Designing a minibinder for a Rieske 2Fe-2S domain protein

Our target is a Rieske 2Fe-2S domain-containing protein from Actinomycetota. The site we are looking at spans several strands and their neighbouring loops, with a mix of hydrophobic, aromatic and charged side chains.

Here is the target sequence: MSSESVRVNVEDVQREGRMELELGGRTVVVFAVDDRFVAYVDTCAHLGGPVCSQGSRHRFYTARVQQDGRVEPYFAPGGEVVIVCPWHGWEYDLNNGVSLADRTKSLKAATVTHDRDELVVSL

And here is the starting design, a helical minibinder of 94 residues: GLKAIVEDIYEFFRQMEERVDELDESDEDKKARKQQIQLFKDELDEIVKKYNSGLMKDEDAREFLRLLLPRIDFFAETLGMEKTQKAIRRLINQ

The two are predicted to dock like this:
């Protein structure tokens, strides 16, 4: 009974990059990350700021250590992206919602599934 | 060179910490901001450490810095420091 869902067109999310949805009285934002989709409640784990709807996206990298010990930047296929809260600048890994500055904190994820040309988003 | 760019970025971190101390915010809010600054410091420290030990080419170190700066720039905007971030960006891109 309490599990509700909202549908949104895949093409709309891909075109806009992100879209705001209302789900269970909360604002949920669905993001396109290349061919993947993720969704989070629009509430920064710090003080509730609108991290998803108003946050800035930036490329994120990891270091790769070569066999000879040399270090280079690495970008996983599909792109690694952070989303940055506009209130206090906390960064979150967009792929999993985890805060970079405090890994014990995370955004609340919503479930996203494909149904043909739509995404079904639920809490 | 690269050393001068890195020194400018470390100085910018010091300026950000001073700016945080000046904000009319709770201790908890200031702590959260300093946690983010510490993340940037740790990332720069790793770049510098690998570069100085010969584990990172000059071009790779510059690429790490180029990827780090937009994140620093946006954070600095939340503190009202947009002017300083533009100067750092120009130095990196020259």
């Amino acid at each position: 009974m309490s599990s509700e869902s909202v549908r949104v067109n895949v093409e709309d999310v891909q075109r806009e990059g992100r879209m705001e949805l209302e789900l269970g009285g909360r604002t949920v934002v669905v993001f396109a990350v290349d061919d993947r989709f993720v969704a989070y409640v629009d509430t920064c784990a710090h003080l509730g700021g609108p991290v998803c709807s108003q946050g800035s996206r930036h490329r994120f990298y990891t270091a790769r250590v070569q066999q000879d010990g040399r270090v280079e930047p690495y970008f996983a296929p599909g792109g690694e992206v952070v989303i940055v809260c506009p209130w206090h600048g906390w960064e979150y890994d967009l792929n999993n919602g985890v805060s970079l500055a405090d890994r014990t904190k995370s955004l609340k994820a919503a479930t996203v599934t494909h149904d043909r040309d739509e995404l079904v988003v639920s809490l | 060179g690269l050393k001068a760019i890195v020194e400018d970025i470390y100085e910018f971190f010091r300026q950000m910490e001073e700016r945080v101390d000046e904000l009319d915010e709770s201790d908890e809010d200031k702590k959260a901001r300093k946690q983010q600054i510490q993340l940037f410091k740790d990332e720069l420290d790793e770049i510098v450490k690998k570069y100085n030990s010969g584990l990172m080419k000059d071009e790779d170190a510059r690429e790490f810095l180029r990827l780090l700066l937009p994140r620093i720039d946006f954070f600095a905007e939340t503190l009202g420091m947009e002017k300083t971030q533009k100067a750092i960006r120009r130095l990196i891109n020259q």

Every structure and binding effect you will meet is computed, not measured. Each trial edits the best design so far, which we will call the template. At the outset that is the starting design, which cannot be placed on the target with any confidence.

In trial 1, variant K50F + R71K + F74M is predicted to behave as a poorer binder. It trades a charge for a ring on helix 2 and alters two side chains on helix 3. Neither design docks reliably, so no contacts explain the loss.

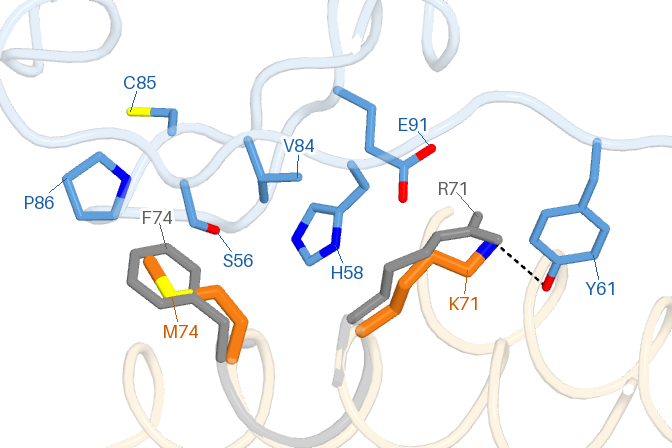
R71K and F74M near target His58, Val84 and Glu91, with old side chains gray, new ones orange and target residues blue. In every panel, a dashed line is a polar contact in that particular model; the text goes by what most predictions agree on, which may be fewer bonds.

In trial 2, with F40L + M56F in place, modelled binding is weaker than for the template. Helix 2 loses an aromatic ring and a binder loop gains one, while the binding mode stays unresolved.

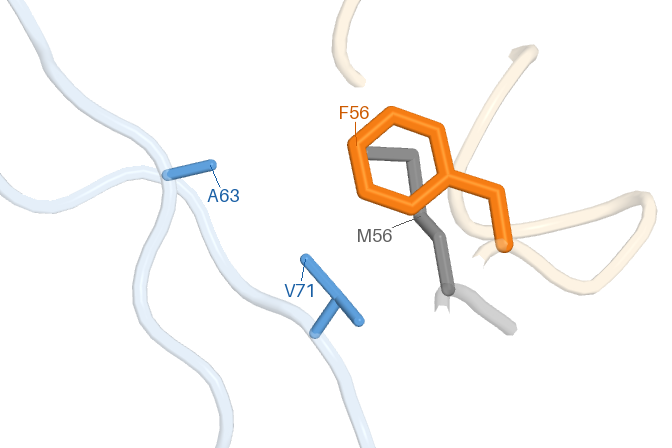
M56F with target Ala63 and Val71.

If we make R33S + L55I + F64P, as in trial 3, the template is expected to remain the better binder. Proline could disrupt helix 3, but with three edits and no dependable complex, that is a guess.

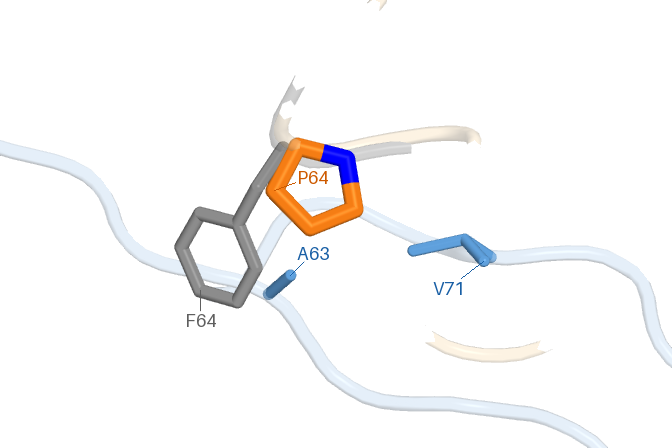
F64P with target Ala63 and Val71, the old binder laid onto the new pose.

Introduced in trial 4, K57R + R71E lowers the predicted affinity. The loop edit keeps a positive charge and the helix 3 edit reverses one. Again, we have no trustworthy contacts to read.

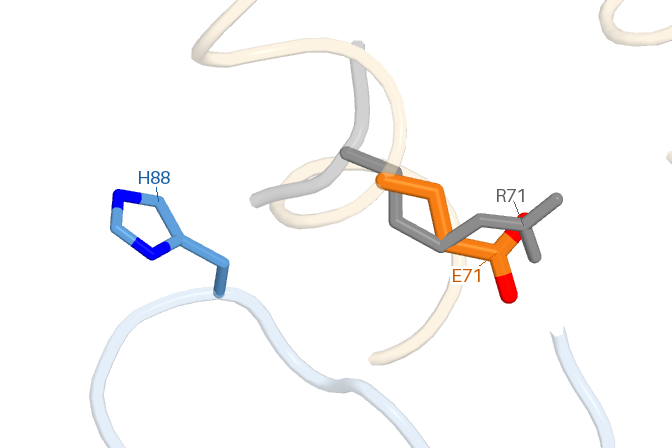
R71E with target His88, the old binder laid onto the new pose.

Trial 5 puts D27E on the binder: computed binding is flat. This acid on helix 2 grows by one carbon, the placement remains uncertain, and we keep the starting design.

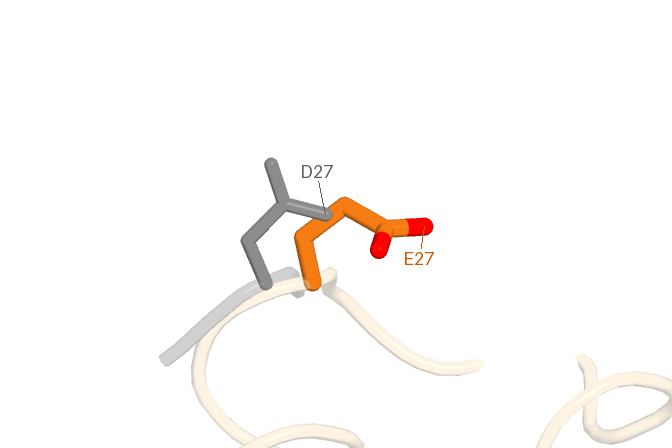
D27E, with no target residue close enough to draw.

Trial 6 looks at L39V, and the prediction is that it enhances binding. The binder now takes a definite position, with Val39 on helix 2 resting against target Leu100 and Ala101. The shorter hydrophobic side chain may let the helix sit more comfortably against that loop. This becomes the template.

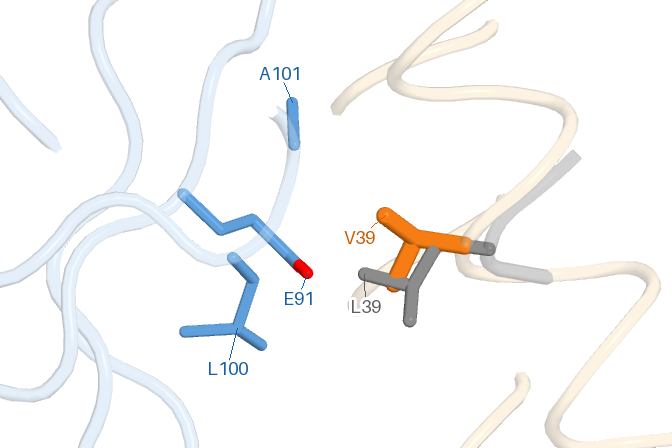
L39V with target Glu91, Leu100 and Ala101.

In trial 7, variant R33Q + R71F + F75L behaves as a far poorer binder in the model. In the template, Arg33 on helix 2 meets target His88, and Phe75 on helix 3 meets target Gly89. Binder Arg71 lies against target His58, Phe60 and Val82 and forms a salt bridge with Glu91. With all three replaced, the defined binding mode disappears, though we cannot blame any one edit.

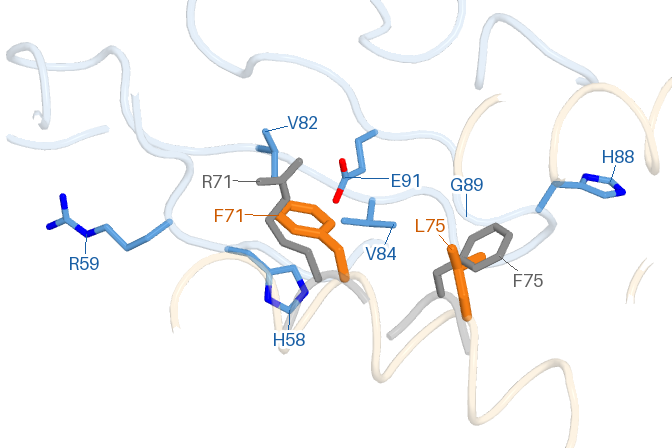
R71F and F75L laid onto the template's pose, near target His58, Val82, Gly89 and Glu91.

With K57W + R71D in place for trial 8, predicted binding is far weaker. Removing binder Lys57 should ease a like-charge encounter with target Arg70, yet the variant has no settled position. Plausibly, aspartate at 71 turns attraction to target Glu91 into repulsion, although the bulky tryptophan could also contribute.

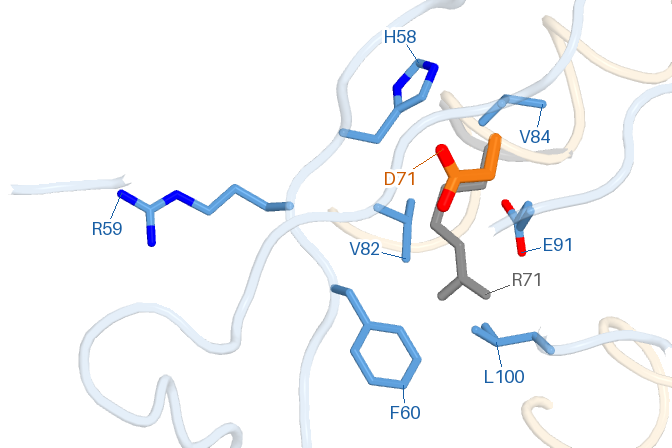
R71D laid onto the template's pose, near target His58, Phe60, Val82 and Glu91.

If we make E43I, trial 9, the result is expected to match the template. Glu43 on helix 2 only grazes target Phe60, Tyr61 and Leu100, and isoleucine just brushes Tyr61. Contacts shift elsewhere, but this position seems peripheral, and the edit is not kept.

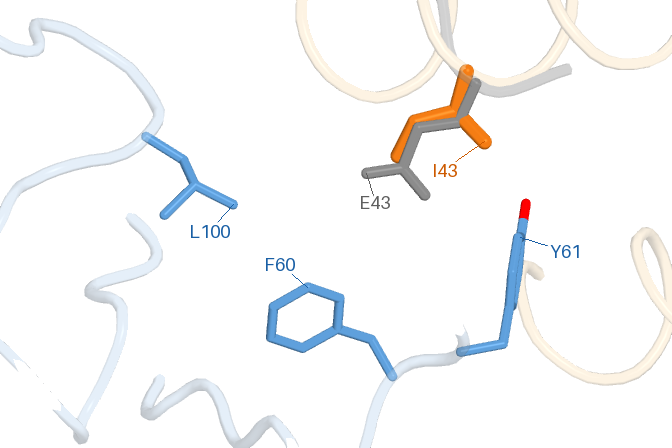
E43I with target Phe60, Tyr61 and Leu100.

Introduced in trial 10, M56I + R71K sharply reduces the computed affinity. Met56, in a binder loop, had rested on target Val71, and now the binder no longer docks convincingly. Lysine keeps the charge at 71, so arginine's reach and flat guanidinium group may matter too, but the loop edit clouds that reading.

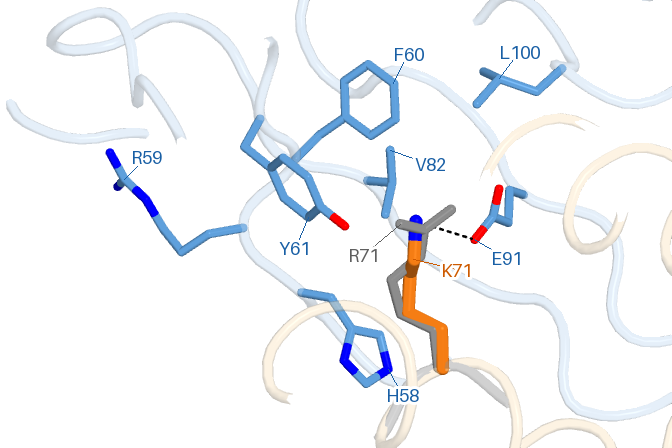
R71K with target His58, Phe60, Val82 and Glu91.

Trial 11 puts P70V + F75Y on helix 3: predicted binding is down. Binder position 70 loses its faint contact with target His58, while the new tyrosine still meets target Gly89. Binder Arg71 gains a hydrogen bond to target Tyr61 but leaves Val82, and binder Phe74 leaves target Val84 and Pro86. The lost packing may outweigh the gains.

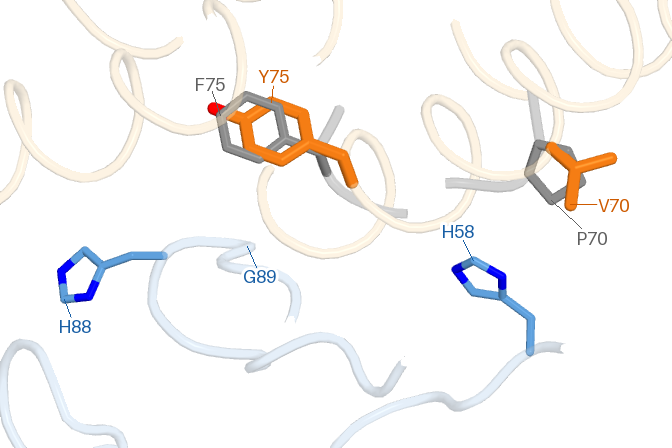
P70V and F75Y with target His58, His88 and Gly89.

Trial 12 looks at K50L + F74V, and the prediction is greatly enhanced binding. On helix 2, Leu50 contacts target Val71 as lysine did, offering that hydrophobic side chain an uncharged partner. On helix 3, Phe74 had touched target Ser56, Val84 and Pro86, and valine keeps only Val84. Better matched chemistry or an easier fit could explain the gain, and we cannot separate them. Both edits enter the template.

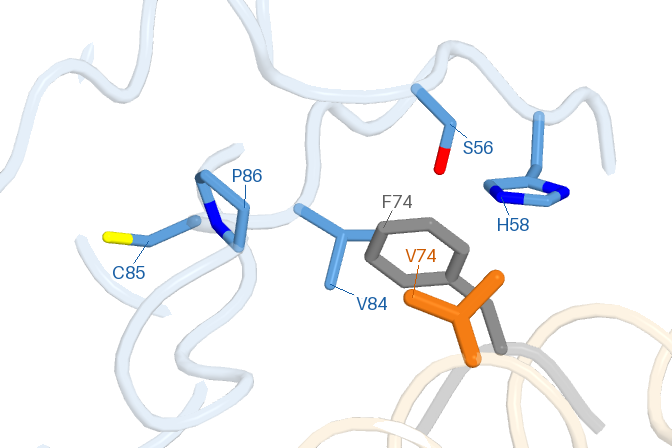
F74V with target Ser56, Val84 and Pro86.

In trial 13, variant N93R is predicted to behave much like the template. Neither side chain at this helix 4 position makes lasting contact with the target, and we keep asparagine.

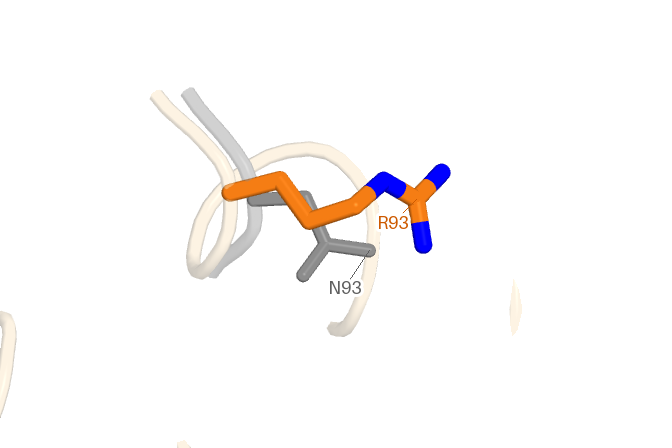
N93R, with no target residue near enough to show.

With E25I + L67R in place for trial 14, modelled binding is about the same. Binder loop position 25 gives up a glancing contact with target His88. On helix 3, Leu67 had touched the target's Tyr61 and Phe75, and arginine keeps only the latter. Binder Arg33 gains a hydrogen bond to the backbone of target His88, perhaps compensating. The template stands.

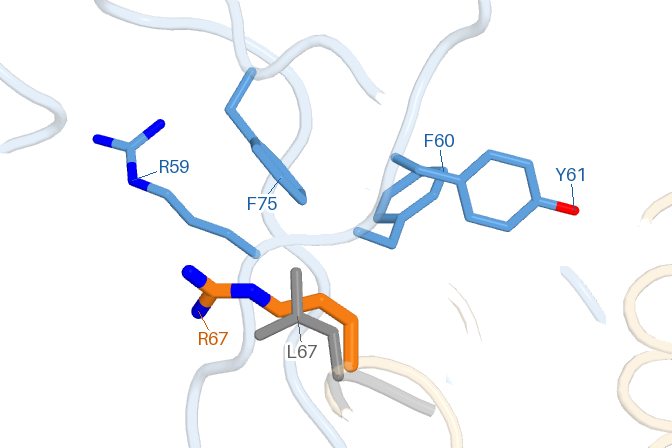
L67R with target Arg59, Phe60, Tyr61 and Phe75.

If we make L67E, trial 15, we again expect the template to be matched. Glutamate keeps both aromatic neighbours and adds a salt bridge to target Arg59. The cost of taking water away from those charges may cancel their attraction, and the template is unchanged.

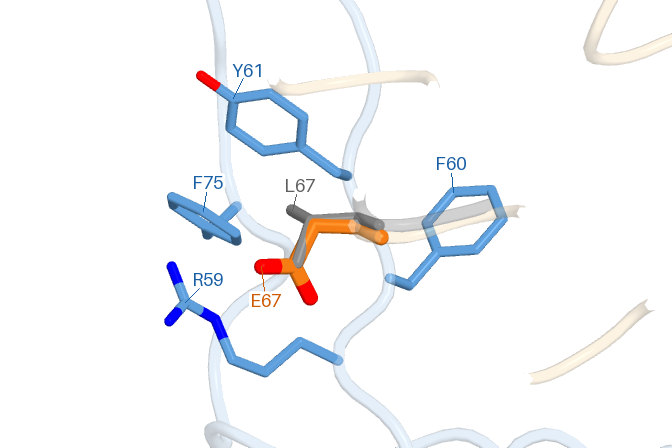
L67E with target Arg59, Phe60, Tyr61 and Phe75.

Introduced in trial 16, F40V + L50V severely compromises the predicted affinity. These helix 2 residues had rested on target Glu91 and Val71 respectively, and the variant finds no reliable placement. Valine may be too short at either position, and it also suits a helix less well.

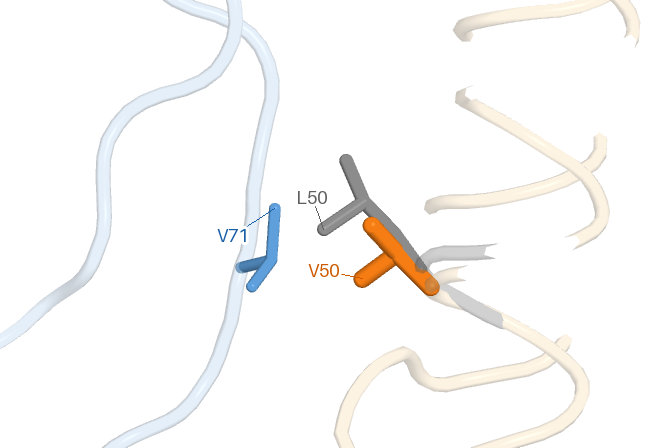
L50V with target Val71.

Trial 17 puts F64L + F75L on helix 3: computed binding is down. Binder Phe64 had covered target Tyr61, Thr62, Glu72 and Pro73, whereas leucine reaches only Tyr61 and Pro73. At binder position 75, packing against target Gly89 fades to a light touch on it and His88. Broad rings seem to cover these surfaces better, though neither edit is isolated.

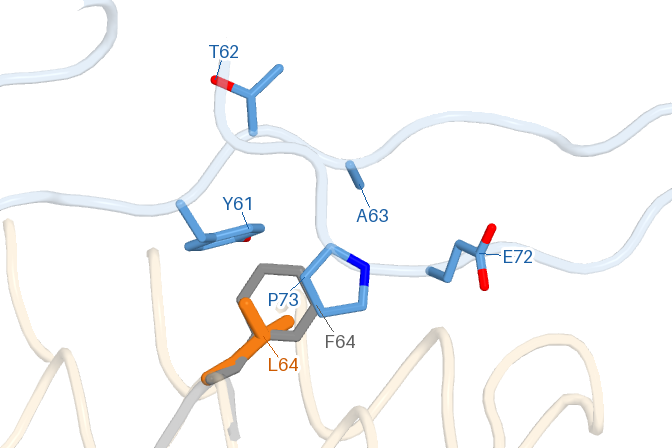
F64L with target Tyr61, Thr62, Glu72 and Pro73.

Trial 18 looks at Y10K + D29H + L67E, and the prediction is enhanced binding. Position 10 on helix 1 has no persistent target contact either way. On helix 2, Asp29 only skimmed target His46 and Leu47, while histidine settles against Leu47. Binder Glu67 lies against target Arg59 and Tyr61, where leucine met Tyr61 and Phe75, and binder Leu55 picks up target Val71. Since L67E alone made no clear difference, His29 is a tempting explanation, but an unproven one. All three edits are carried forward.

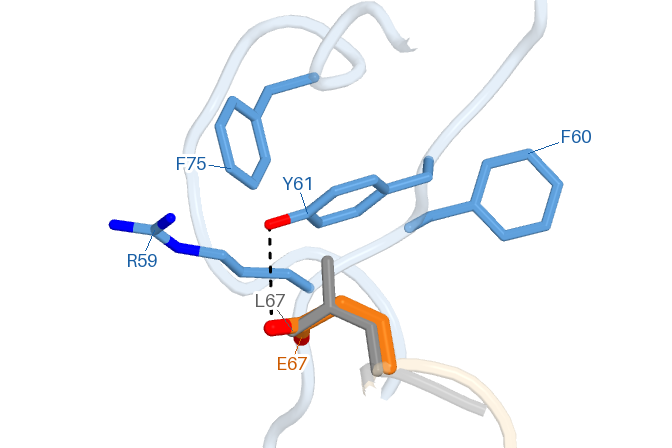
L67E alongside target Arg59, Phe60, Tyr61 and Phe75.

In trial 19, variant D73L is modelled as equivalent to the template. Although it sits on helix 3, neither side chain consistently engages the target, so aspartate stays.

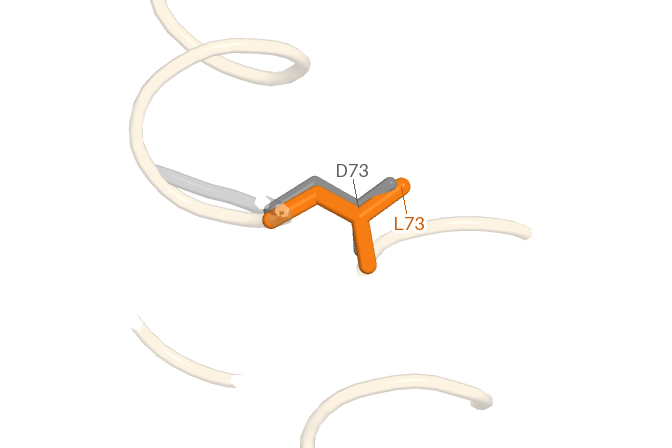
D73L, with no target residue within drawing range.

Our best design overall therefore carries Y10K + D29H + L39V + K50L + L67E + F74V. It has a confidently modelled interface and is predicted to bind far better than the starting design.

Here is its sequence: GLKAIVEDIKEFFRQMEERVDELDESDEHKKARKQQIQVFKDELDEIVKLYNSGLMKDEDAREFLRELLPRIDVFAETLGMEKTQKAIRRLINQ

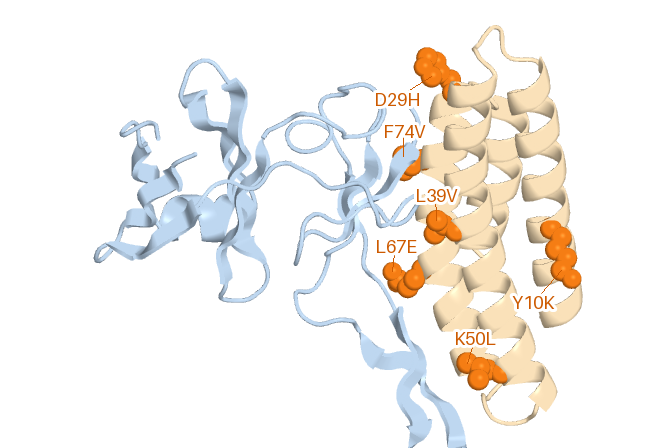
The whole final complex, with the target pale blue, the binder pale orange and side chains that differ from the start as orange spheres.

So what does this target want? The predictions favor an interface carried by binder helices 2 and 3 and the loop between them. They favor modest aliphatic side chains against its hydrophobic spots: valine at 39 for target Leu100 and Ala101, leucine at 50 for target Val71, and valine at 74 for target Val84. They also favor designs with arginine at 71 facing target Glu91, phenylalanines at 40, 64 and 75, and perhaps histidine at 29 beside target Leu47. Binder Gln36, never edited, adds hydrogen bonds to target Glu91.

The predictions argue against replacing Arg71, even with lysine, against altering those phenylalanines, and against shortening Leu50, with the caution that each warning comes from combined edits. They offer little reward for an added salt bridge at binder position 67, or for lone edits at the fringe of the interface and beyond.